The starting design is a 70-residue helical minibinder, modelled against a peptidase S26 domain-containing protein from Chlorellaceae.

Target sequence: MAHRAPSMRYMGLKVVQGLQEAAAALSSATASLPEAMQRGLDAYRRQLTSVMLLTGAAMAPTLNPKGSSQPDSVERLLVRLLPRPSERTVFTGDVVAFASPLTLAAAAAPGGGGLAGALGLPPGGAAAAAAAEDAAERLANTMVRRVAAMPGDELVTGEDEEAAGFESLVVPEGHCWVLADNAQLEPPRVIDSRAFGLLPLSAIVGRVLYCARSHTDHGPVENSEEGMAADAPVLEAELDVEALCSD

Starting binder: PSPREEERAELRYQLMMELFELITQLIFLVLLVVVNGGPINEESLNLGRDIVRKFEGHFERVREFKEKFA

Computed backbone of the complex, before any changes:
């Protein structure tokens, strides 16, 4: 097996991920120094990406282009995990994976126990290390859409069929607006921000880097310029097309 | 590349990655002790001793590598 030395940028991202996890564990006062050290090392050792299966036609033709004509068509995605999604890590034009709107709506309900409660996840305990593993498992219950607007962007939110009158709003901090790429689908046949409104940035699990339909049909996903620049060392280090295409 | 050259390259890579991880452990310990504050306790000293033992083992493996492929 050929080993290429990872870039210093990639190794730096791994160290920062580990340090952030260790510091968070220690500052929560629920972990001793050795426990915080171990959680940091575990995070340092984890890959920055995970694999997701995509079905449906919502992101055609960008992703799963045969999903419009073949409902059982499946595409494999390499997703850069973003454990601390923010305006500094997510940008307009990014293709993001995020928690299902039905699960997110249930978590926002009074007495719902938050996202963890809605997903049946434990509310505390070994949360830091379990959260990283849970992110990979939660990708099975996620949606994929393109970020159309970030905080500070102005949106036209009303139906324009009202006599040239339509409403707009500025996307508030901590939220974004996401849309399906498939122009042939409209609500209710597609579920995106036109149906569920603003998406909290905290619901974002990751950015989609690469897609594979077969060994001969695969390629990088076009994201924002900022996102692709940030992800380049991760894609270089962690993309394994053979593994991505196999089942 | 011969089988020996491939073995040498693989072991060199493993030693480099091992060293980087040990340096990372040391960085984590130092920064977390500084951020946590308070007096250095026996728990922190034991962690430091464990890291030193790991470095010693690492350098012995480096010596063995150099002798094998000298």
């Amino acid at each position: 097996m050929a080993h290429r030395a990872p870039s210093m940028r990639y190794m730096g991202l791994k160290v920062v991920q580990g340090l952030q996890e260790a510091a968070a564990a220690l500052s929560s006062a629920t972990a001793s120094l050795p426990e915080a050290m171990q959680r940091g090392l575990d995070a340092y050792r984890r890959q920055l990406t995970s694999v997701m299966l995509l079905t449906g036609a919502a992101m055609a033709p960008t992703l799963n282009p045969k999903g419009s004509s073949q409902p059982d068509s499946v595409e494999r995605l390499l997703v850069r995990l973003l454990p601390r999604p923010s305006e500094r890590t997510v940008f307009t034009g990014d293709v993001v994976a995020f928690a299902s709107p039905l699960t997110l709506a249930a978590a926002a309900a009074p007495g719902g126990g938050g996202l963890a409660g809605a997903l049946g996840l434990p509310p505390g305990g070994a949360a830091a290390a379990a959260a990283a593993e849970d992110a990979a498992e939660r990708l099975a219950n996620t949606m994929v859409r393109r970020v159309a607007a970030m905080p500070g962007d102005e949106l036209v939110t009303g139906e324009d069929e009202e006599a040239a009158g339509f409403e707009s709003l500025v996307v508030p901090e901590g939220h974004c607006w996401v849309l399906a790429d498939n122009a042939q689908l409209e609500p209710p046949r597609v579920i995106d921000s036109r149906a569920f409104g603003l998406l909290p940035l905290s619901a974002i699990v990751g950015r989609v880097l690469y897609c594979a339909r077969s060994h001969t049909d695969h390629g990088p996903v076009e994201n924002s310029e900022e996102g692709m620049a940030a992800d380049a060392p991760v894609l270089e280090a962690e993309l394994d097309v053979e593994a991505l295409c196999s089942d | 590349p011969s089988p020996r050259e491939e073995e040498r390259a693989e072991l060199r890579y493993q030693l480099m990655m091992e060293l980087f991880e040990l340096i990372t452990q040391l960085i984590f310990l130092v920064l977390l002790v500084v951020v946590n504050g308070g007096p250095i306790n026996e728990e922190s000293l034991n962690l430091g001793r464990d890291i030193v033992r790991k470095f010693e083992g690492h350098f012995e493996r480096v010596r063995e590598f150099k002798e094998k492929f000298a």

The binder's first helix supplies most of the interface. Its F20, F28 and L32 lie along a largely nonpolar, helical target surface that includes M11, V15, L19, L26, M37 and Y44, while its E21 forms a salt bridge with target R45. From the second helix, binder E43 and L47 reach target P34.

All structures and binding effects here are computed, and only experiments could confirm them. Each trial makes one change to the parent sequence, the best binder so far.

Problem: What does F20R, in the first helix, do to the design?

Solution: F20R is predicted to be severely damaging. The phenylalanine rests against target M11, V15 and Y44, whereas the arginine variant cannot be placed reliably. A charged group probably suits this nonpolar patch poorly. F20 stays.

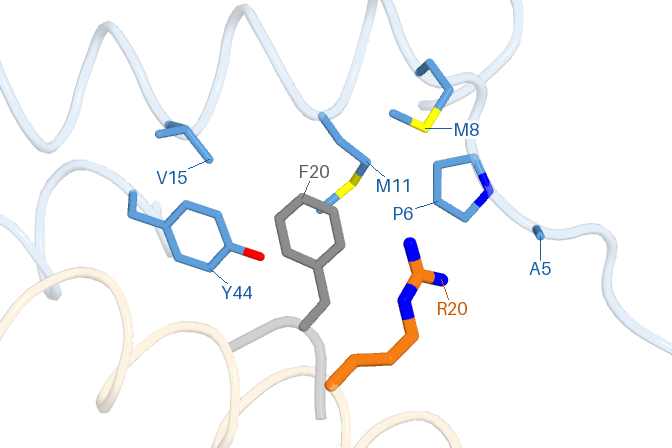
F20R is shown with the old side chain gray, the new one orange, and target residues, including M11, V15 and Y44, blue. Here and below, any dashes link polar atoms that lie close in one sampled model; some don't hold up in repeat predictions, and the text doesn't count them.

Problem: How does N36K, at the end of the first helix, compare with the parent?

Solution: N36K is superior by the score and enters the parent sequence. Asparagine lies against target L26. Lysine only grazes it, but binder L32 gains contact with target A23. A flexible, charged side chain may face solvent here and let the neighboring helix turn settle.

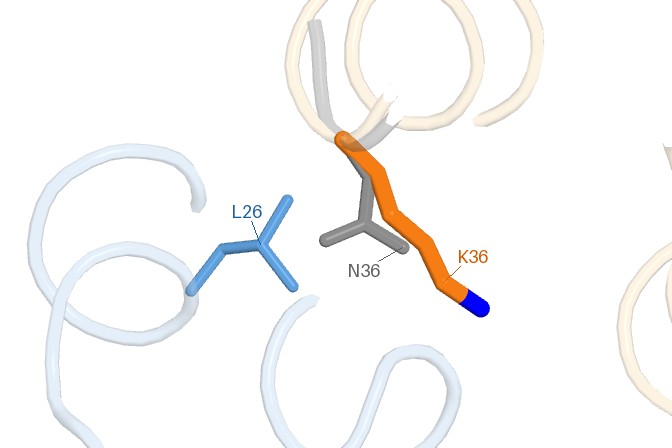
N36K is shown beside target L26.

Problem: What follows from E21W, which puts an aromatic residue in place of an acid?

Solution: E21W is computed to be strongly unfavorable. In the parent, glutamate touches target L41 and Y44 and pairs with target R45. With tryptophan, no dependable binding pose emerges. Both the loss of charge and the added bulk could contribute, and E21 is kept.

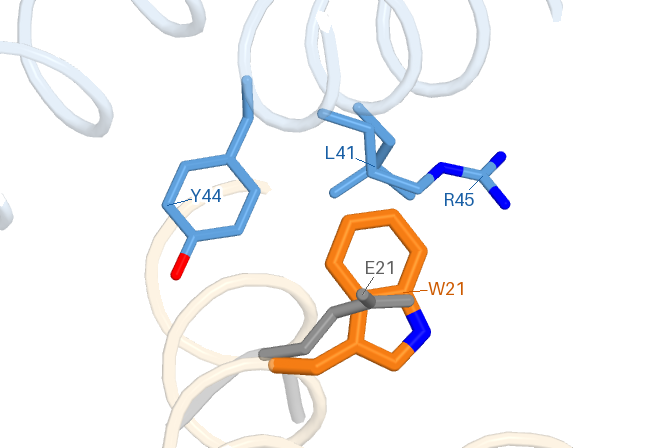
E21W is shown with target L41, Y44 and R45.

Problem: How does the second helix respond to E43F?

Solution: E43F is far inferior by the score and is dropped. Glutamate sits against target P34, while the phenylalanine variant has no well-defined placement. This position may be partly exposed to water, which would suit a carboxylate better than a nonpolar ring.

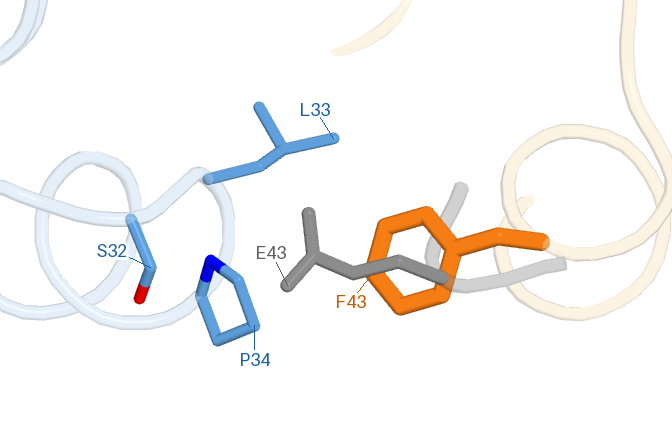
E43F appears near target S32, L33 and P34.

Problem: What is the effect of enlarging a first-helix side chain with L29F?

Solution: L29F is predicted to be tolerated, with no clear advantage. Either residue meets target M37, whose flexible side chain may accommodate both shapes. Binder M16 gains contact with target A5, and binder L47 with target M37, but these additions leave the ranking much the same. L29 remains.

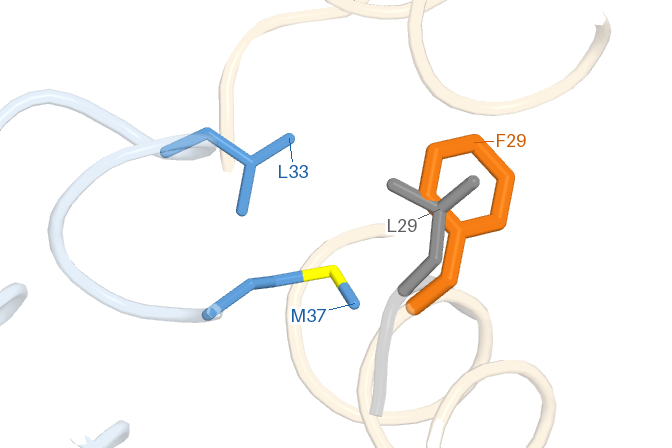
L29F is shown alongside target L33 and M37.

Problem: How does an aliphatic side chain fare at binder position 43, in E43L?

Solution: E43L is predicted to be highly damaging. Where the glutamate contacts target P34, the leucine variant gives no trustworthy arrangement to inspect. Since both nonpolar replacements fare badly, charge or polarity seems to matter here, and E43 stays.

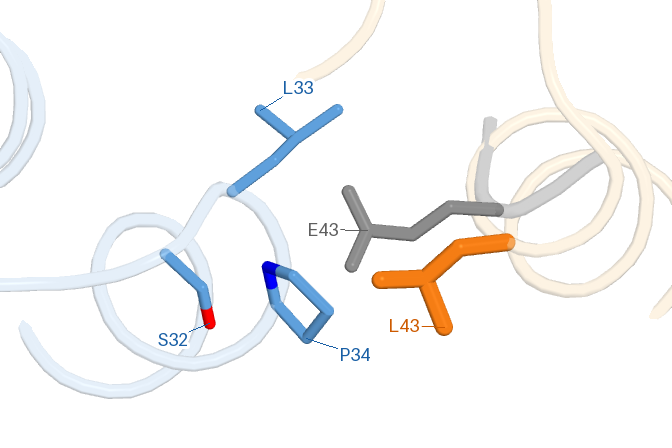
E43L is drawn with target S32, L33 and P34.

Problem: What happens when E10Q removes a charge early in the first helix?

Solution: E10Q is computed to be neutral and is not adopted. In the current parent, glutamate only brushes target M1. Glutamine lies against target H3, and binder M16 picks up target A5. The charge appears dispensable beside this terminal loop of the target.

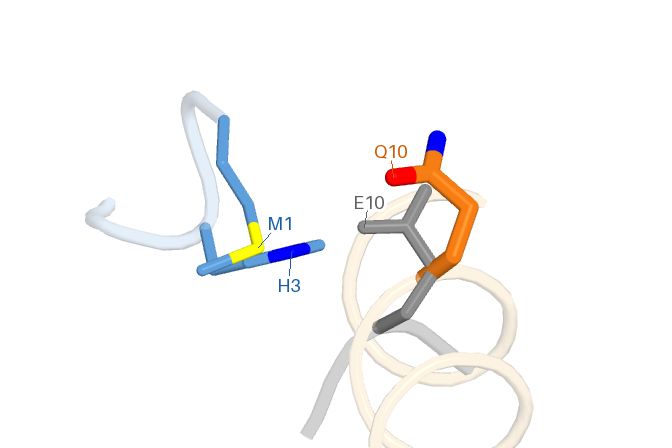
E10Q is shown near target M1 and H3.

Problem: What does K36L do next to target L26?

Solution: K36L is computed to be very unfavorable, so lysine stays. Leucine engages target L26 more fully and reaches target L33, but the binder shifts. Binder F20 trades target V15 and Y44 for P6, and binder M17 loses target M11. Binder T24 now touches target M11 and hydrogen-bonds to target Y44. Closer local packing seems to come at the expense of the fit farther along the helix.

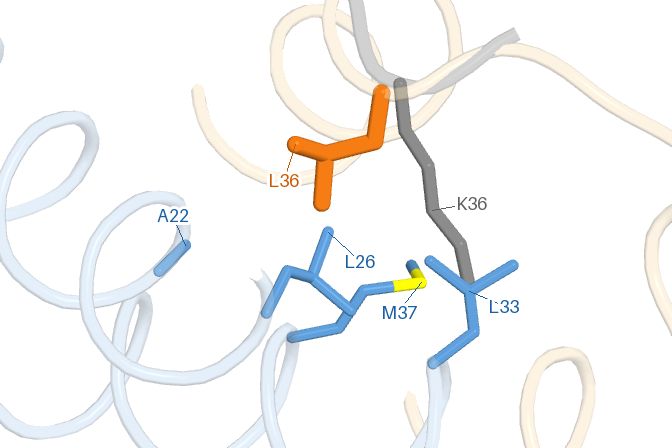
K36L is shown near target A22, L26, L33 and M37, with the parent binder overlaid on the variant's pose.

Problem: Does trimming the first helix with V35A matter?

Solution: V35A is about level with the parent by the score. Neither residue makes a lasting target contact, which may explain the indifference. Binder F20 does lose target V15 and Y44, and the contacts do not reveal why that costs so little. V35 is retained.

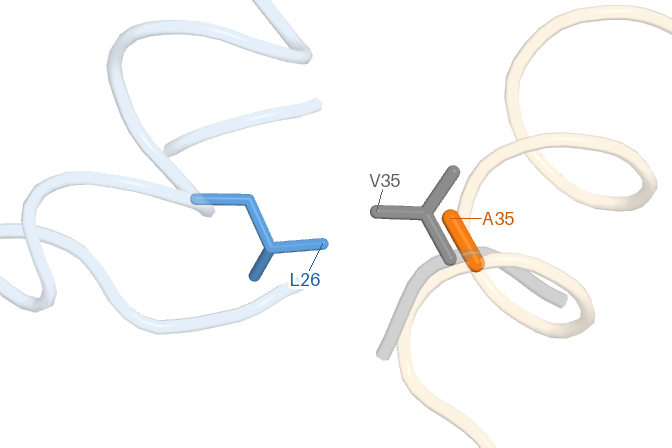
V35A is drawn with target L26.

Problem: How does a short polar residue perform at binder position 36, in K36T?

Solution: K36T is inferior by the score and is set aside. Like lysine, threonine hardly reaches target L26, but binder L32 loses target A23. Threonine's branching near the backbone may disturb the end of the helix, or the missing charge may matter.

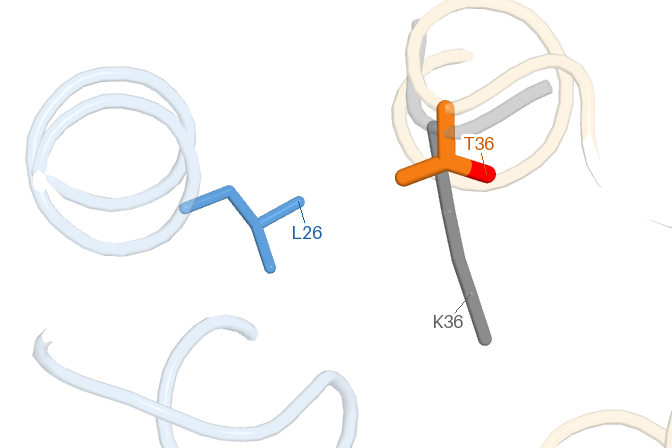
K36T appears next to target L26.

Problem: What comes of shortening a second-helix side chain with L47V?

Solution: L47V is predicted to be advantageous and joins N36K in the parent sequence. Leucine contacts target L33 and P34, whereas valine contacts target P34 and M37. The more compact side chain remains nonpolar and may fit more comfortably against this target helix.

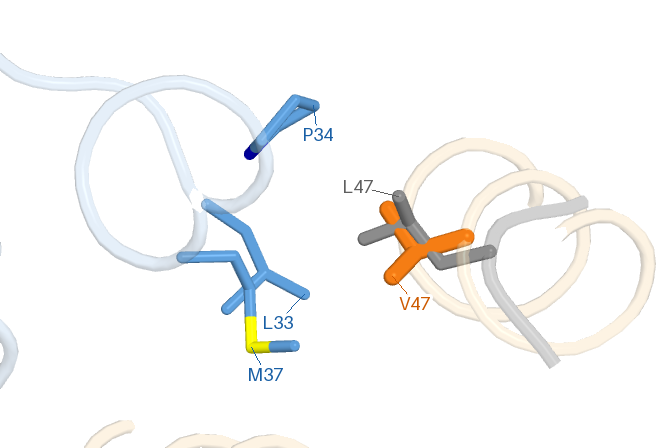
L47V is shown with target L33, P34 and M37.

Problem: How does K36M affect this new parent?

Solution: K36M is computed to be sharply unfavorable. Lysine has only a glancing contact with target L26, yet with methionine the binder's placement becomes uncertain. Both side chains are long and flexible, so lysine's value probably involves its charge and preference for water. K36 is kept.

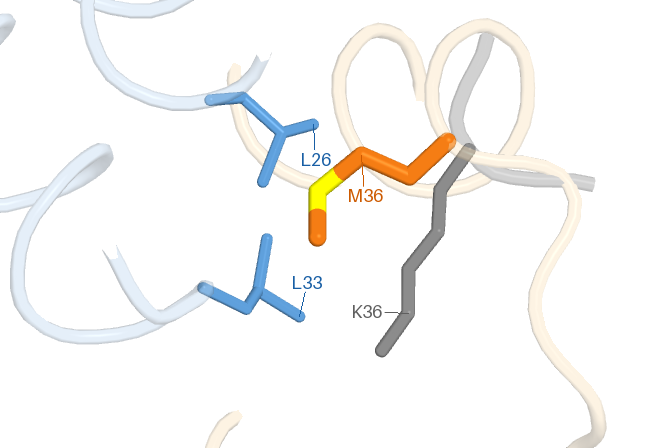
K36M is shown near target L26 and L33, with the variant overlaid on the parent's pose.

Problem: What does S44T, adding a methyl group in the binder's second helix, do?

Solution: S44T is predicted to be tolerated but is not carried forward. Serine and threonine both just skim target L33, so the methyl apparently finds little to pack against. Binder L32 loses target A23, here without an evident penalty, which suggests that this contact alone does not explain the results at binder position 36.

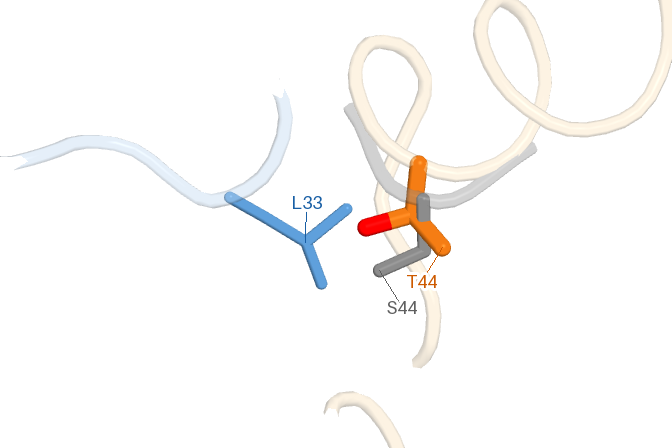
Binder change S44T is drawn beside target L33.

Problem: What is the result of P39K, in the loop between the binder's helices?

Solution: P39K is computed to make little difference, and proline remains. Neither residue holds a steady contact with the target. Binder F28 gains target V15 and binder K36 settles against target L26, but these adjustments bring no clear benefit.

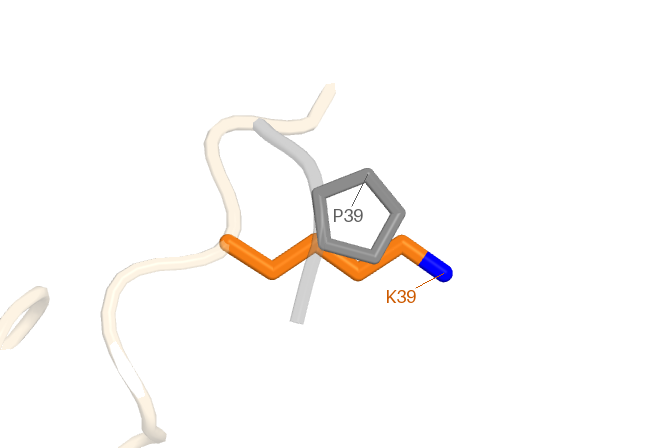
P39K is shown with no target residue close enough to draw.

Problem: How does F20L, exchanging a ring for an aliphatic side chain, compare?

Solution: F20L is roughly equivalent by the score, so F20 stays. Leucine keeps the contact with target M11 but gives up target V15 and Y44. Set beside the arginine trial, this suggests that nonpolar character matters more here than the ring itself.

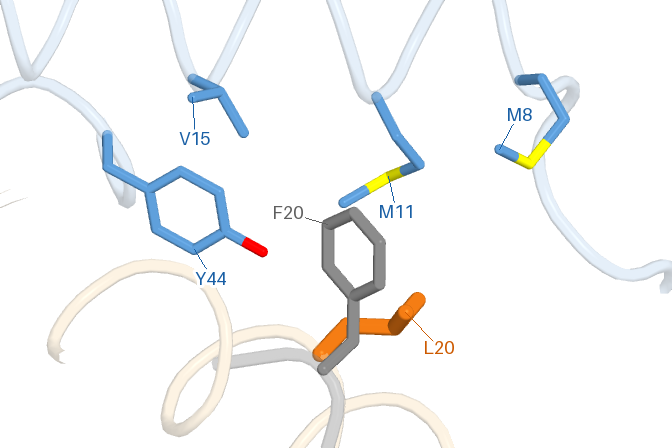
F20L appears among target M8, M11, V15 and Y44.

Problem: What does L31V do in the first helix, opposite target L19?

Solution: L31V is computed to be favorable and is adopted. Valine preserves leucine's contact with target L19, while binder F20 gains target M8. The shorter side chain may let the helix seat better, although the local contacts do not establish the cause.

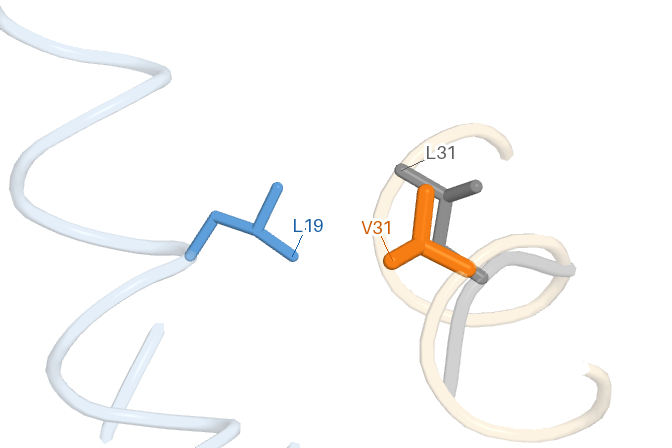
L31V is shown beside target L19.

The best design combines N36K, L47V and L31V. It is far superior to the start by the score, and its interface is predicted with confidence.

Final binder: PSPREEERAELRYQLMMELFELITQLIFLVVLVVVKGGPINEESLNVGRDIVRKFEGHFERVREFKEKFA

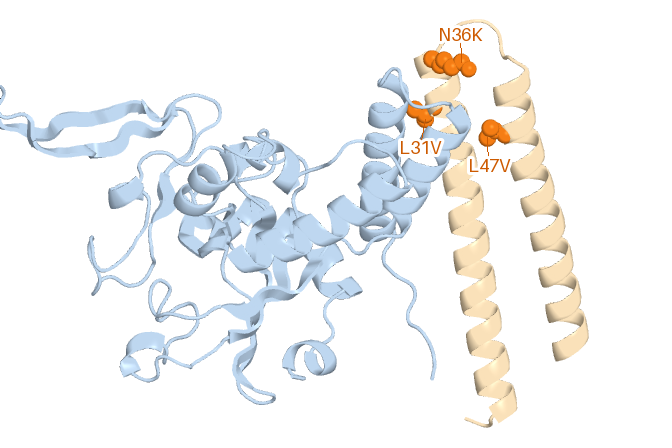
The whole final complex shows the target in pale blue, the binder in pale orange, and side chains that differ from the start as orange spheres.

Against this target, the predictions favor a long nonpolar face on the binder's first helix. Binder F20 covers target M8, M11, V15 and Y44, with leucine an acceptable substitute. Binder F28 lies over target G18, L19, M37 and G40, and binder L32 sits among target A22, A23, L26, L33, A36 and M37, though neither position is varied here. Compact valines are preferred to leucines at binder positions 31 and 47.

Around that face, the predictions favor charged binder residues: E21 paired with target R45, E43 beside target P34, and K36 at the helix end, despite its minimal target contact. They argue against arginine at binder position 20, threonine at 36, and large hydrophobic side chains at 21, 36 or 43, even where nonpolar target residues lie within reach.